Reading a binder interface on a DUF3168 domain-containing protein

The target is a DUF3168 domain-containing protein from Bacillales; the sequence shown may be one domain of it.

Target sequence: MRTALFELQKALFQRLSNDAALSSKVGNRIYDAVPENTPFPYLSIGEPTMRVFDTKSSFGENIVLSIHCWSAYQGKKEAFEILNLILESLSGPPLQIGGGFKLQDFRREQMNVIIDIDGKTKHGILELRFYINN

Starting binder sequence: QRSYHGGRYTLSFRRYLRYDDRYEEEFYRLYREALRLQDRLRRRFGDDYDFELEFRTDRLRGGIVKVVVTITFRRRRRH

Predicted starting complex, target first:
Amino acid sequence: MRTALFELQKALFQRLSNDAALSSKVGNRIYDAVPENTPFPYLSIGEPTMRVFDTKSSFGENIVLSIHCWSAYQGKKEAFEILNLILESLSGPPLQIGGGFKLQDFRREQMNVIIDIDGKTKHGILELRFYINN
Amino acid sequence: QRSYHGGRYTLSFRRYLRYDDRYEEEFYRLYREALRLQDRLRRRFGDDYDFELEFRTDRLRGGIVKVVVTITFRRRRRH
């Protein structure tokens, strides 16, 4: 009857915060609640959607999280580079989530960069689906 | 909030939780409440139904998280 939601978020934050290549682009600017006037580029971890399936013999979860990148670089290049660095960071050693949960797999659901209504800010979106057994 | 479409039932409700040091504890209370509701529905409708439970969270102003809980269930098709 437990959920992996919080352990997954902690593990994700730790992996990205400790990644040297990613830090070279965003520094320590990785947030779940973005401070006012945060300089670009930065990352925010979006709000999750969690689906729970329960069978007679097992209990499992699918957790969807988005990671958002915000950039003022002219063009979409910086935002896409940062999104790719996130994917590379997660594709290394298996993500270790705590609490006795086992991450089976993760998949990229969406990867895109859009230009915000101001015509200047680039908003990168990386949507990931995590498959977890309890 | 309830609906029925093409043999699929959907029940949803929402809770507003403060995003503070008790958030995880309060989310777990909601999580268990939702699981108990699903169990009651499963007993009422029987083993012929497949169930899915979804939690969608959204951060609002003032340190509040809206959690929309959705239970969807549909009679299982035979093969």

The structures and outcomes here are all computed, not measured, so experiments could disagree with them.

1. The starting binder is the first template. Describe the change in predicted affinity when Tyr19, in a loop of the binder, mutates to Lys. Prediction: affinity rises. Tyr19 makes a hydrogen bond to target Asp32. Lys19 replaces it with salt bridges to target Asp32 and Glu47, and the binder's Arg59 also gains a salt bridge to Asp32. A likely reason is charge: a positive side chain suits this acidic patch better than a neutral one. Lys19 joins the template.

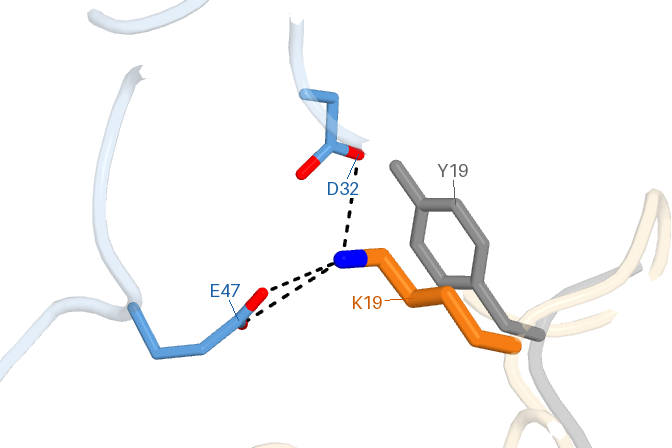
Close-up of Tyr19 to Lys, with the old side chain in gray, the new one in orange and target residues Asp32 and Glu47 in blue. Dashes in these pictures mark polar contacts in a single prediction; the text counts only contacts that most of the models share.

2. Characterise the binding outcome of two mutations made together: Arg42 to Ala on helix 1, and Phe55 to Tyr on strand 2 of the binder. Prediction: impaired binding. Arg42 forms a salt bridge with target Asp54, and Ala42 has no steady contact with the target. Tyr55 keeps the backbone hydrogen bond to target Met50 and the packing there, and adds contact with Val52. The lost charge pair is the likelier cause, but this step cannot separate the two. The template is unchanged.

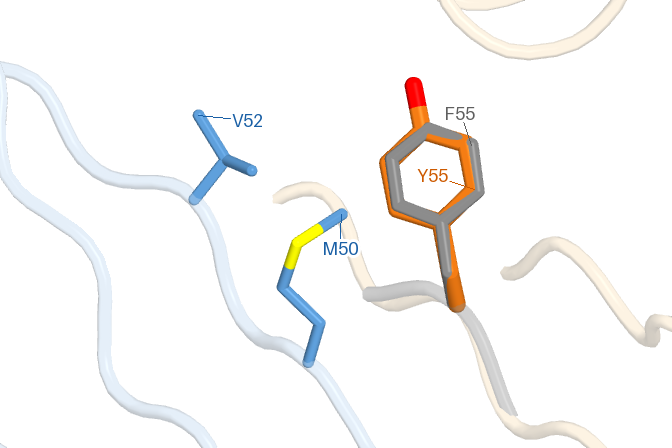
Close-up of Phe55 to Tyr, with target residues Met50 and Val52.

3. Does mutating Glu54 to Val, on strand 2 of the binder, reduce the affinity for the target? Prediction: no, affinity seems steady. Glu54 packs against target Thr49 and Arg51 and forms a salt bridge with Arg51. Val54 gives up the charge pair and the Thr49 contact but still packs against Arg51. That remaining packing may be enough to offset the loss. Glu54 stays in the template.

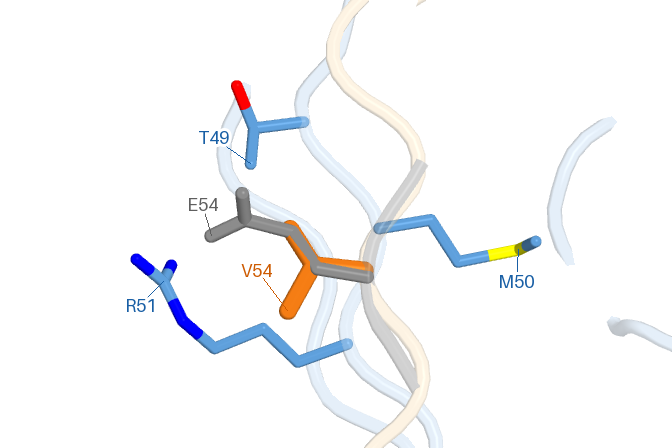
Close-up of Glu54 to Val, with target residues Thr49, Met50 and Arg51.

4. Any predicted binding benefit from changing Tyr31 to Phe on helix 1 together with Glu54 to Asn on strand 2? Prediction: none; the pair looks like a liability. Phe31 still packs on target Arg2, Thr3 and Met50, but without the hydroxyl it loses the side-chain hydrogen bond to the backbone of Arg2. Asn54 has only slight contact with the target, where Glu54 had packing and a salt bridge. The binder's Glu52 picks up a salt bridge to Arg51, which does not rescue the design. Either mutation could be responsible. Neither is kept.

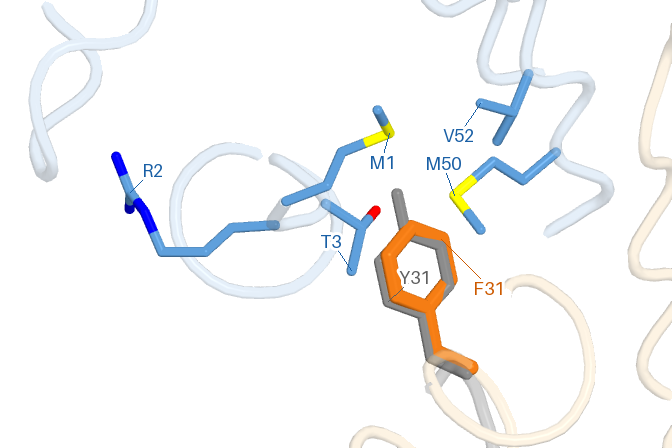
Close-up of Tyr31 to Phe, with target residues Met1, Arg2, Thr3, Met50 and Val52.

5. Describe the change in predicted affinity resulting from Arg42 to Lys on helix 1 and Arg76 to Lys in a loop near the end of the binder. Prediction: affinity holds steady. Lys42 keeps the salt bridge to target Asp54, as expected when one positive side chain replaces another. Arg76 packs on target Lys56, and Lys76 loses that contact at no visible cost. Small shifts at Glu52 and Leu53 accompany the change. The template keeps both arginines.

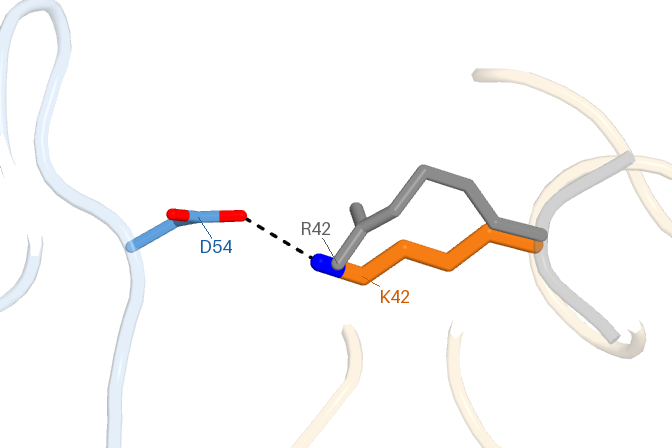
Close-up of Arg42 to Lys, with target residue Asp54.

6. Characterise the binding outcome of Glu54 to Asp, on strand 2. Prediction: impaired binding. Asp54 retains the salt bridge to target Arg51 but loses the packing on Thr49 and Arg51. Neighbouring Glu52 now packs on Arg51 and forms its own salt bridge there, yet the design still ranks below the template. Asp is one carbon shorter than Glu, which may leave too little side chain to cover this surface. Glu54 remains.

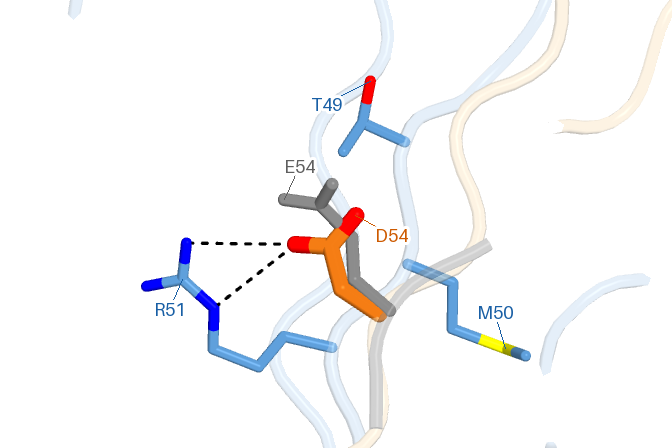
Close-up of Glu54 to Asp, with target residues Thr49, Met50 and Arg51.

7. Do Glu24 to Arg on helix 1 and Leu53 to Ile on strand 2, made together, reduce the binder's affinity for the target? Prediction: no, affinity seems steady. Arg24 still packs on target Phe6 and adds a salt bridge to target Glu7. Ile53, similar to Leu in size and greasiness, keeps the backbone hydrogen bond to Val52. The contacts do not explain why the extra charge pair brings no gain. Neither mutation is carried forward.

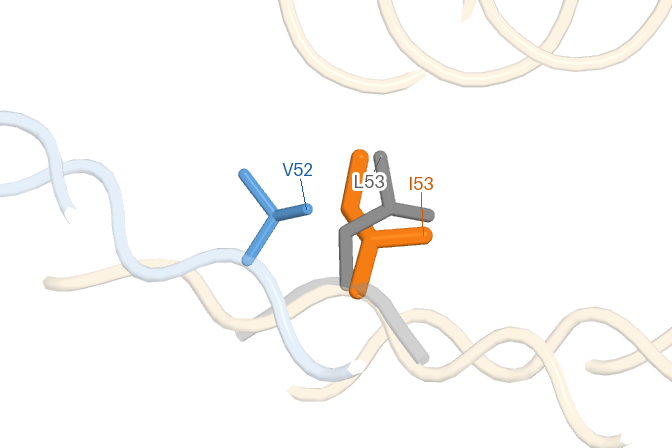
Close-up of Leu53 to Ile, with target residue Val52.

8. Any predicted binding benefit from Thr57 to Leu, on strand 2? Prediction: yes, a benefit. Thr57 has two hydrogen bonds with target Pro48, one through its backbone and one from its side chain to the target's backbone. Leu57 keeps the first, loses the second, and packs its side chain on Pro48 instead. A greasy side chain probably suits the nonpolar proline better than a small polar one. Leu57 joins Lys19 in the template.

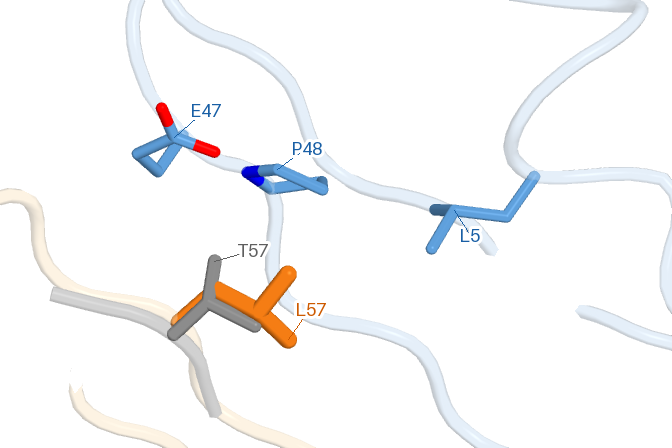
Close-up of Thr57 to Leu, with target residues Leu5, Glu47 and Pro48.

9. Describe the change in predicted affinity when Glu24, on helix 1, mutates to Gln. Prediction: affinity holds steady. Glu24 packs on target Phe6, and Gln24 does the same. The two side chains are nearly the same size, so removing the charge probably matters little where the contact is packing against an aromatic ring. Glu24 stays.

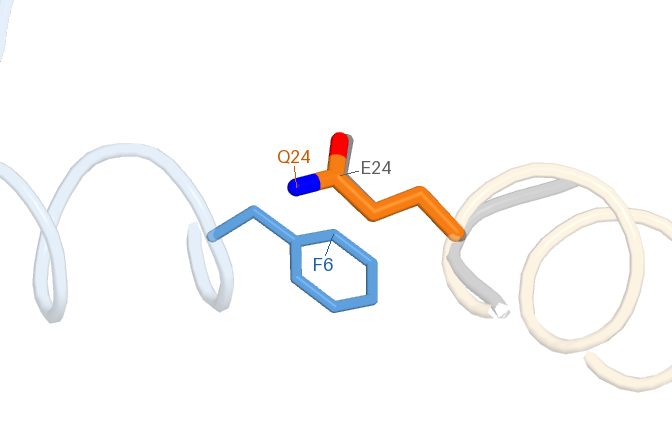
Close-up of Glu24 to Gln, with target residue Phe6.

10. Characterise the binding outcome of Glu52 to Leu, on strand 2. Prediction: unchanged binding. In this template Glu52 makes only marginal contact with target Arg51, Val52 and Phe53. Leu52 packs more firmly on Arg51 and Phe53, but the added contact does not lift the prediction, and the contacts give no clear reason. The template keeps Glu52.

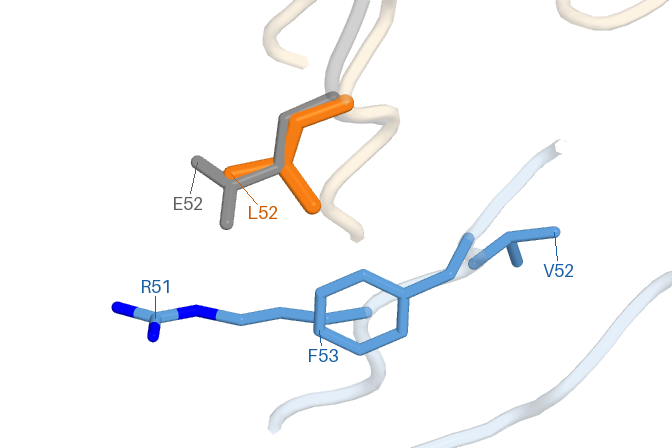
Close-up of Glu52 to Leu, with target residues Arg51, Val52 and Phe53.

11. Do Glu24 to Asp on helix 1 and Glu52 to Gln on strand 2, taken together, reduce the affinity for the target? Prediction: yes, affinity seems to decrease. The contacts do not show why: Asp24 still packs on target Phe6, and Gln52 packs on target Phe53, where Glu52 had little hold. The shorter side chain at 24 is one possible cause, but the pair alone cannot settle it. Both mutations are dropped.

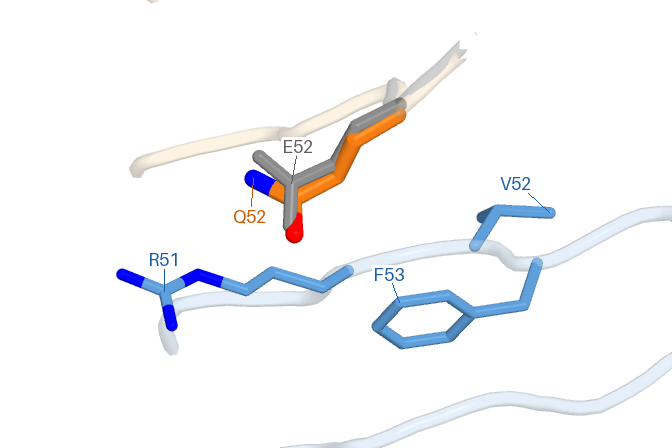
Close-up of Glu52 to Gln, made alongside Glu24 to Asp, with target residues Arg51, Val52 and Phe53.

12. Any predicted binding benefit from Glu52 to Gln by itself? Prediction: no benefit, no harm. Gln52 grazes target Arg51 and Phe53, much as Glu52 does, so there is little interaction to gain or lose. Set beside the previous step, which used the same template, this result shifts suspicion to Asp24, either alone or in combination. Glu52 is retained.

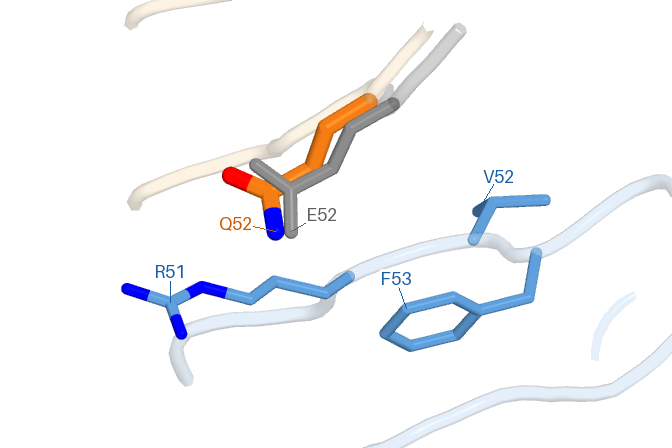
Close-up of Glu52 to Gln as a single mutation, with target residues Arg51, Val52 and Phe53.

13. Describe the change in predicted affinity resulting from Tyr28 to Glu on helix 1 together with Leu57 to Val on strand 2. Prediction: affinity rises. Glu28 keeps the side-chain hydrogen bond to the backbone of target Thr3 and the packing on Arg2, but gives up Thr3 and Phe6 as packing partners. Val57 keeps its backbone hydrogen bond and packing at Pro48 and adds contact with Glu47. Nearby, Phe27 now packs on Thr3, while Tyr31 reaches Met1 and Val52 but loses its hydrogen bond to Arg2. A negative charge beside Arg2 may help, though the two mutations are not separated. Both enter the template.

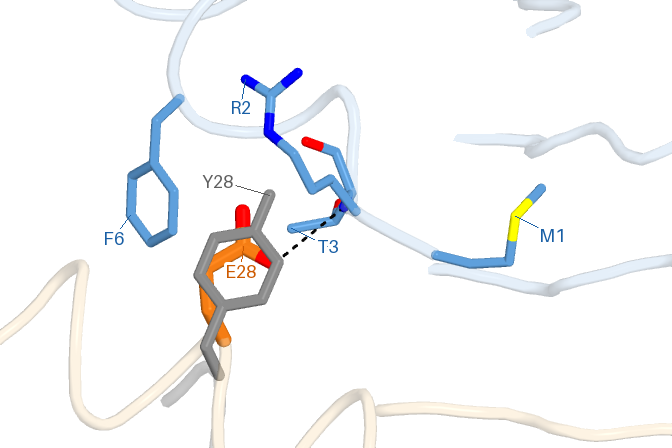
Close-up of Tyr28 to Glu, with target residues Met1, Arg2, Thr3 and Phe6.

14. Characterise the binding outcome of Phe55 to Tyr, on strand 2, now made alone. Prediction: unchanged binding. Both side chains pack on target Met50 and Val52, and the backbone hydrogen bond to Met50 persists. The aromatic ring is the shared feature, so the extra hydroxyl seems to be tolerated. This also points to the loss of Arg42 as the problem in step 2, although the template has changed since then. Phe55 stays.

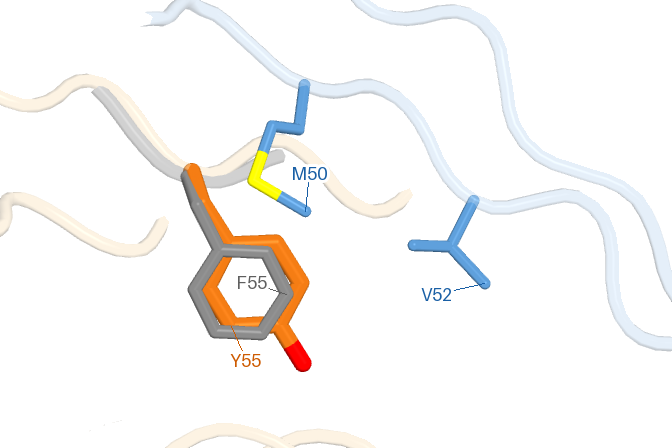
Close-up of Phe55 to Tyr as a single mutation, with target residues Met50 and Val52.

15. Does Tyr31 to Arg, on helix 1, reduce the binder's affinity for the target? Prediction: yes, and by a large margin. Tyr31 packs on target Met1, Arg2, Thr3, Val52 and Phe59 and hydrogen-bonds to Glu61. Arg31 gains a salt bridge to Glu61 and a hydrogen bond to the backbone of Met1, but packs only on Thr3. Leu35 also loses Phe59, and Arg59 loses a hydrogen bond to the backbone of Asp32. The new charge pair probably cannot replace the broad aromatic packing. Tyr31 remains.

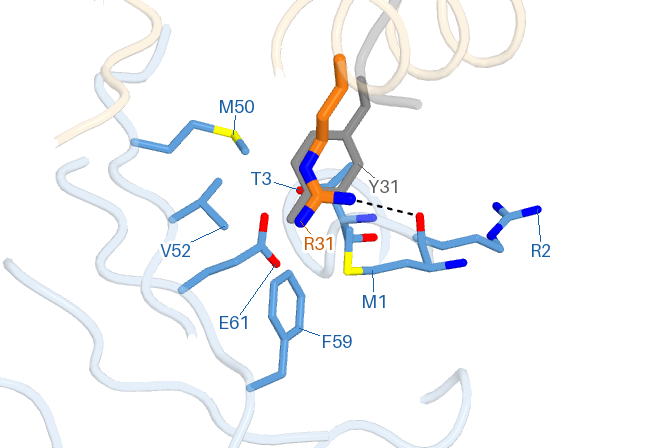
Close-up of Tyr31 to Arg, with target residues Met1, Arg2, Thr3, Met50, Val52, Phe59 and Glu61.

16. Any predicted binding benefit from Glu54 to Gln, on strand 2? Prediction: no benefit, no harm. Gln54 loses the salt bridge to target Arg51 but packs on Thr49 and Arg51 just as Glu54 does. With side-chain length preserved, the packing appears to be what counts. The template keeps Glu54.

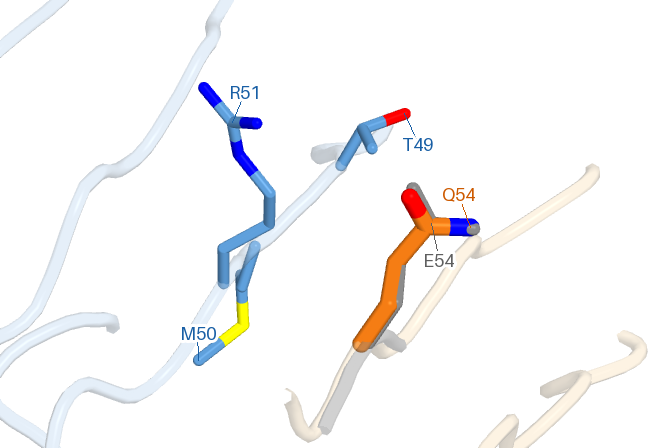
Close-up of Glu54 to Gln, with target residues Thr49, Met50 and Arg51.

17. Describe the change in predicted affinity resulting from Leu35 to Ile on helix 1 and Glu54 to Tyr on strand 2. Prediction: affinity holds steady. Ile35 packs on target Met1 and Phe59, exactly as Leu35 does. Tyr54 loses the salt bridge and the Thr49 contact but still packs on Arg51. Both replacements preserve some packing, which may be why the pair is tolerated. Neither is carried forward.

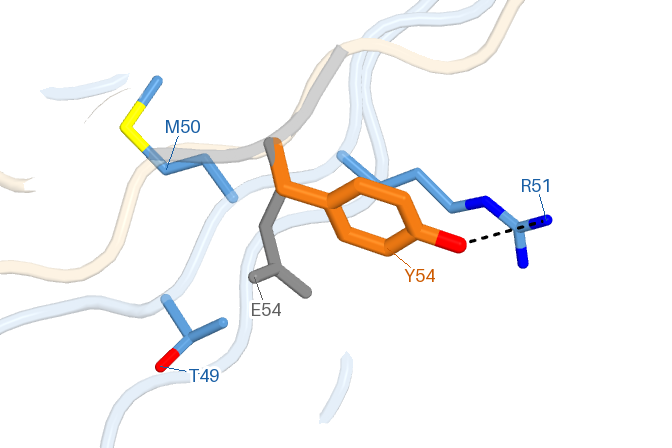
Close-up of Glu54 to Tyr, with target residues Thr49, Met50 and Arg51.

18. Characterise the binding outcome of Phe55 to Leu, on strand 2. Prediction: unchanged binding. Leu55 keeps the backbone hydrogen bond to target Met50 but loses the side-chain packing on Met50 and Val52, and Tyr31 loses its contact with Met1. Those losses would suggest a weaker design, so the contacts do not explain the steady result. Phe55 stays in the template.

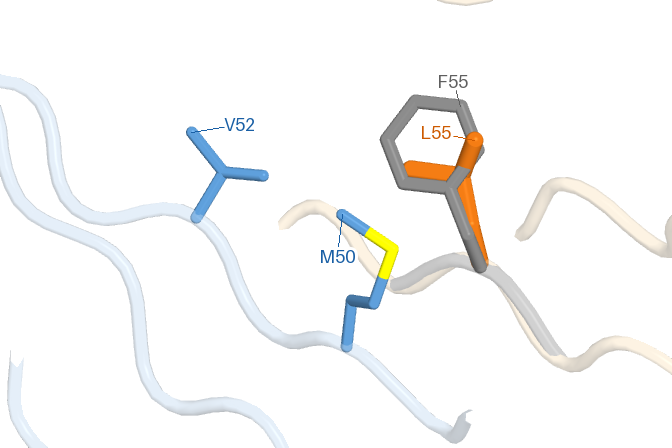
Close-up of Phe55 to Leu, with target residues Met50 and Val52.

19. Does Tyr31 to Asp, on helix 1, reduce the affinity for the target? Prediction: yes, affinity seems to fall sharply. Asp31 has only faint contact with target Met1, Arg2, Thr3 and Met50, and the hydrogen bond to Glu61 is gone. Phe27 loses its packing on Thr3, and Glu28 loses both its contact with Arg2 and its hydrogen bond to Thr3. A small, charged side chain is probably a poor substitute for a large aromatic one here. The mutation is rejected.

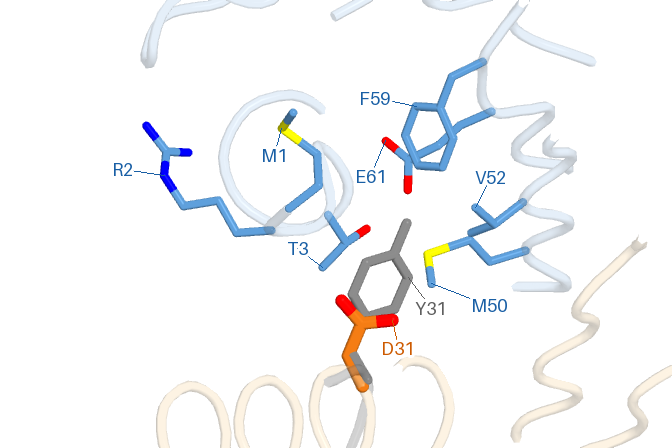
Close-up of Tyr31 to Asp, with target residues Met1, Arg2, Thr3, Met50, Val52, Phe59 and Glu61.

The best design is therefore the template from step 13, which carries Lys19, Glu28 and Val57 in place of the starting Tyr19, Tyr28 and Thr57. It is predicted to bind far better than the starting binder, and the model is confident of its interface.

Final binder sequence: QRSYHGGRYTLSFRRYLRKDDRYEEEFERLYREALRLQDRLRRRFGDDYDFELEFRVDRLRGGIVKVVVTITFRRRRRH

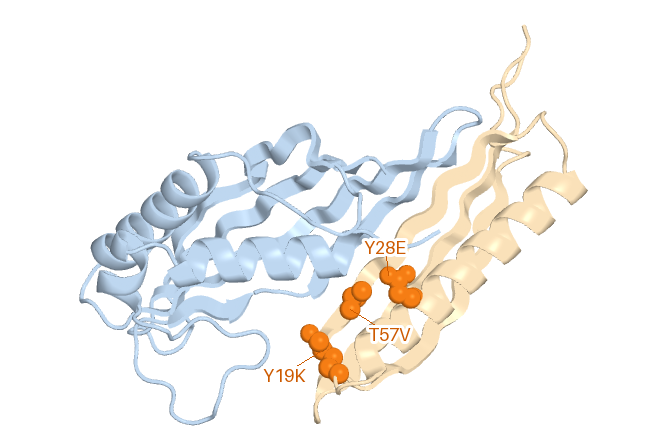
The whole final complex, with the target in pale blue, the binder in pale orange and the side chains that differ from the start as orange spheres.

What this target wants from a binder

The predictions favor a large aromatic at binder position 31, where Tyr covers target Met1, Arg2, Thr3, Val52 and Phe59. Arg and Asp there are strongly disfavored, and Phe is doubtful because it was only seen alongside another mutation. Around it, greasy side chains at 27 and 35 pack on the same region, with Ile apparently able to stand in for Leu35.

On strand 2, the predictions favor a nonpolar residue at 57 against target Pro48: Leu improves on Thr, and Val does well in company with Glu28. Position 54 needs a side chain that packs on Arg51; Glu, Gln, Val and probably Tyr serve, while Asp falls short. Position 55 accepts Phe, Tyr or Leu, and 52 is permissive.

Charge helps where it meets its opposite. Lys19 suits target Asp32 and Glu47, with Arg59 beside it, and a positive residue at 42 appears to be worth keeping opposite Asp54. Glu28 may suit target Arg2, though its share of the gain is unproven. At 24, Glu or Gln looks safer than Asp. Above all, the predictions advise against trading broad packing for a single new charge pair.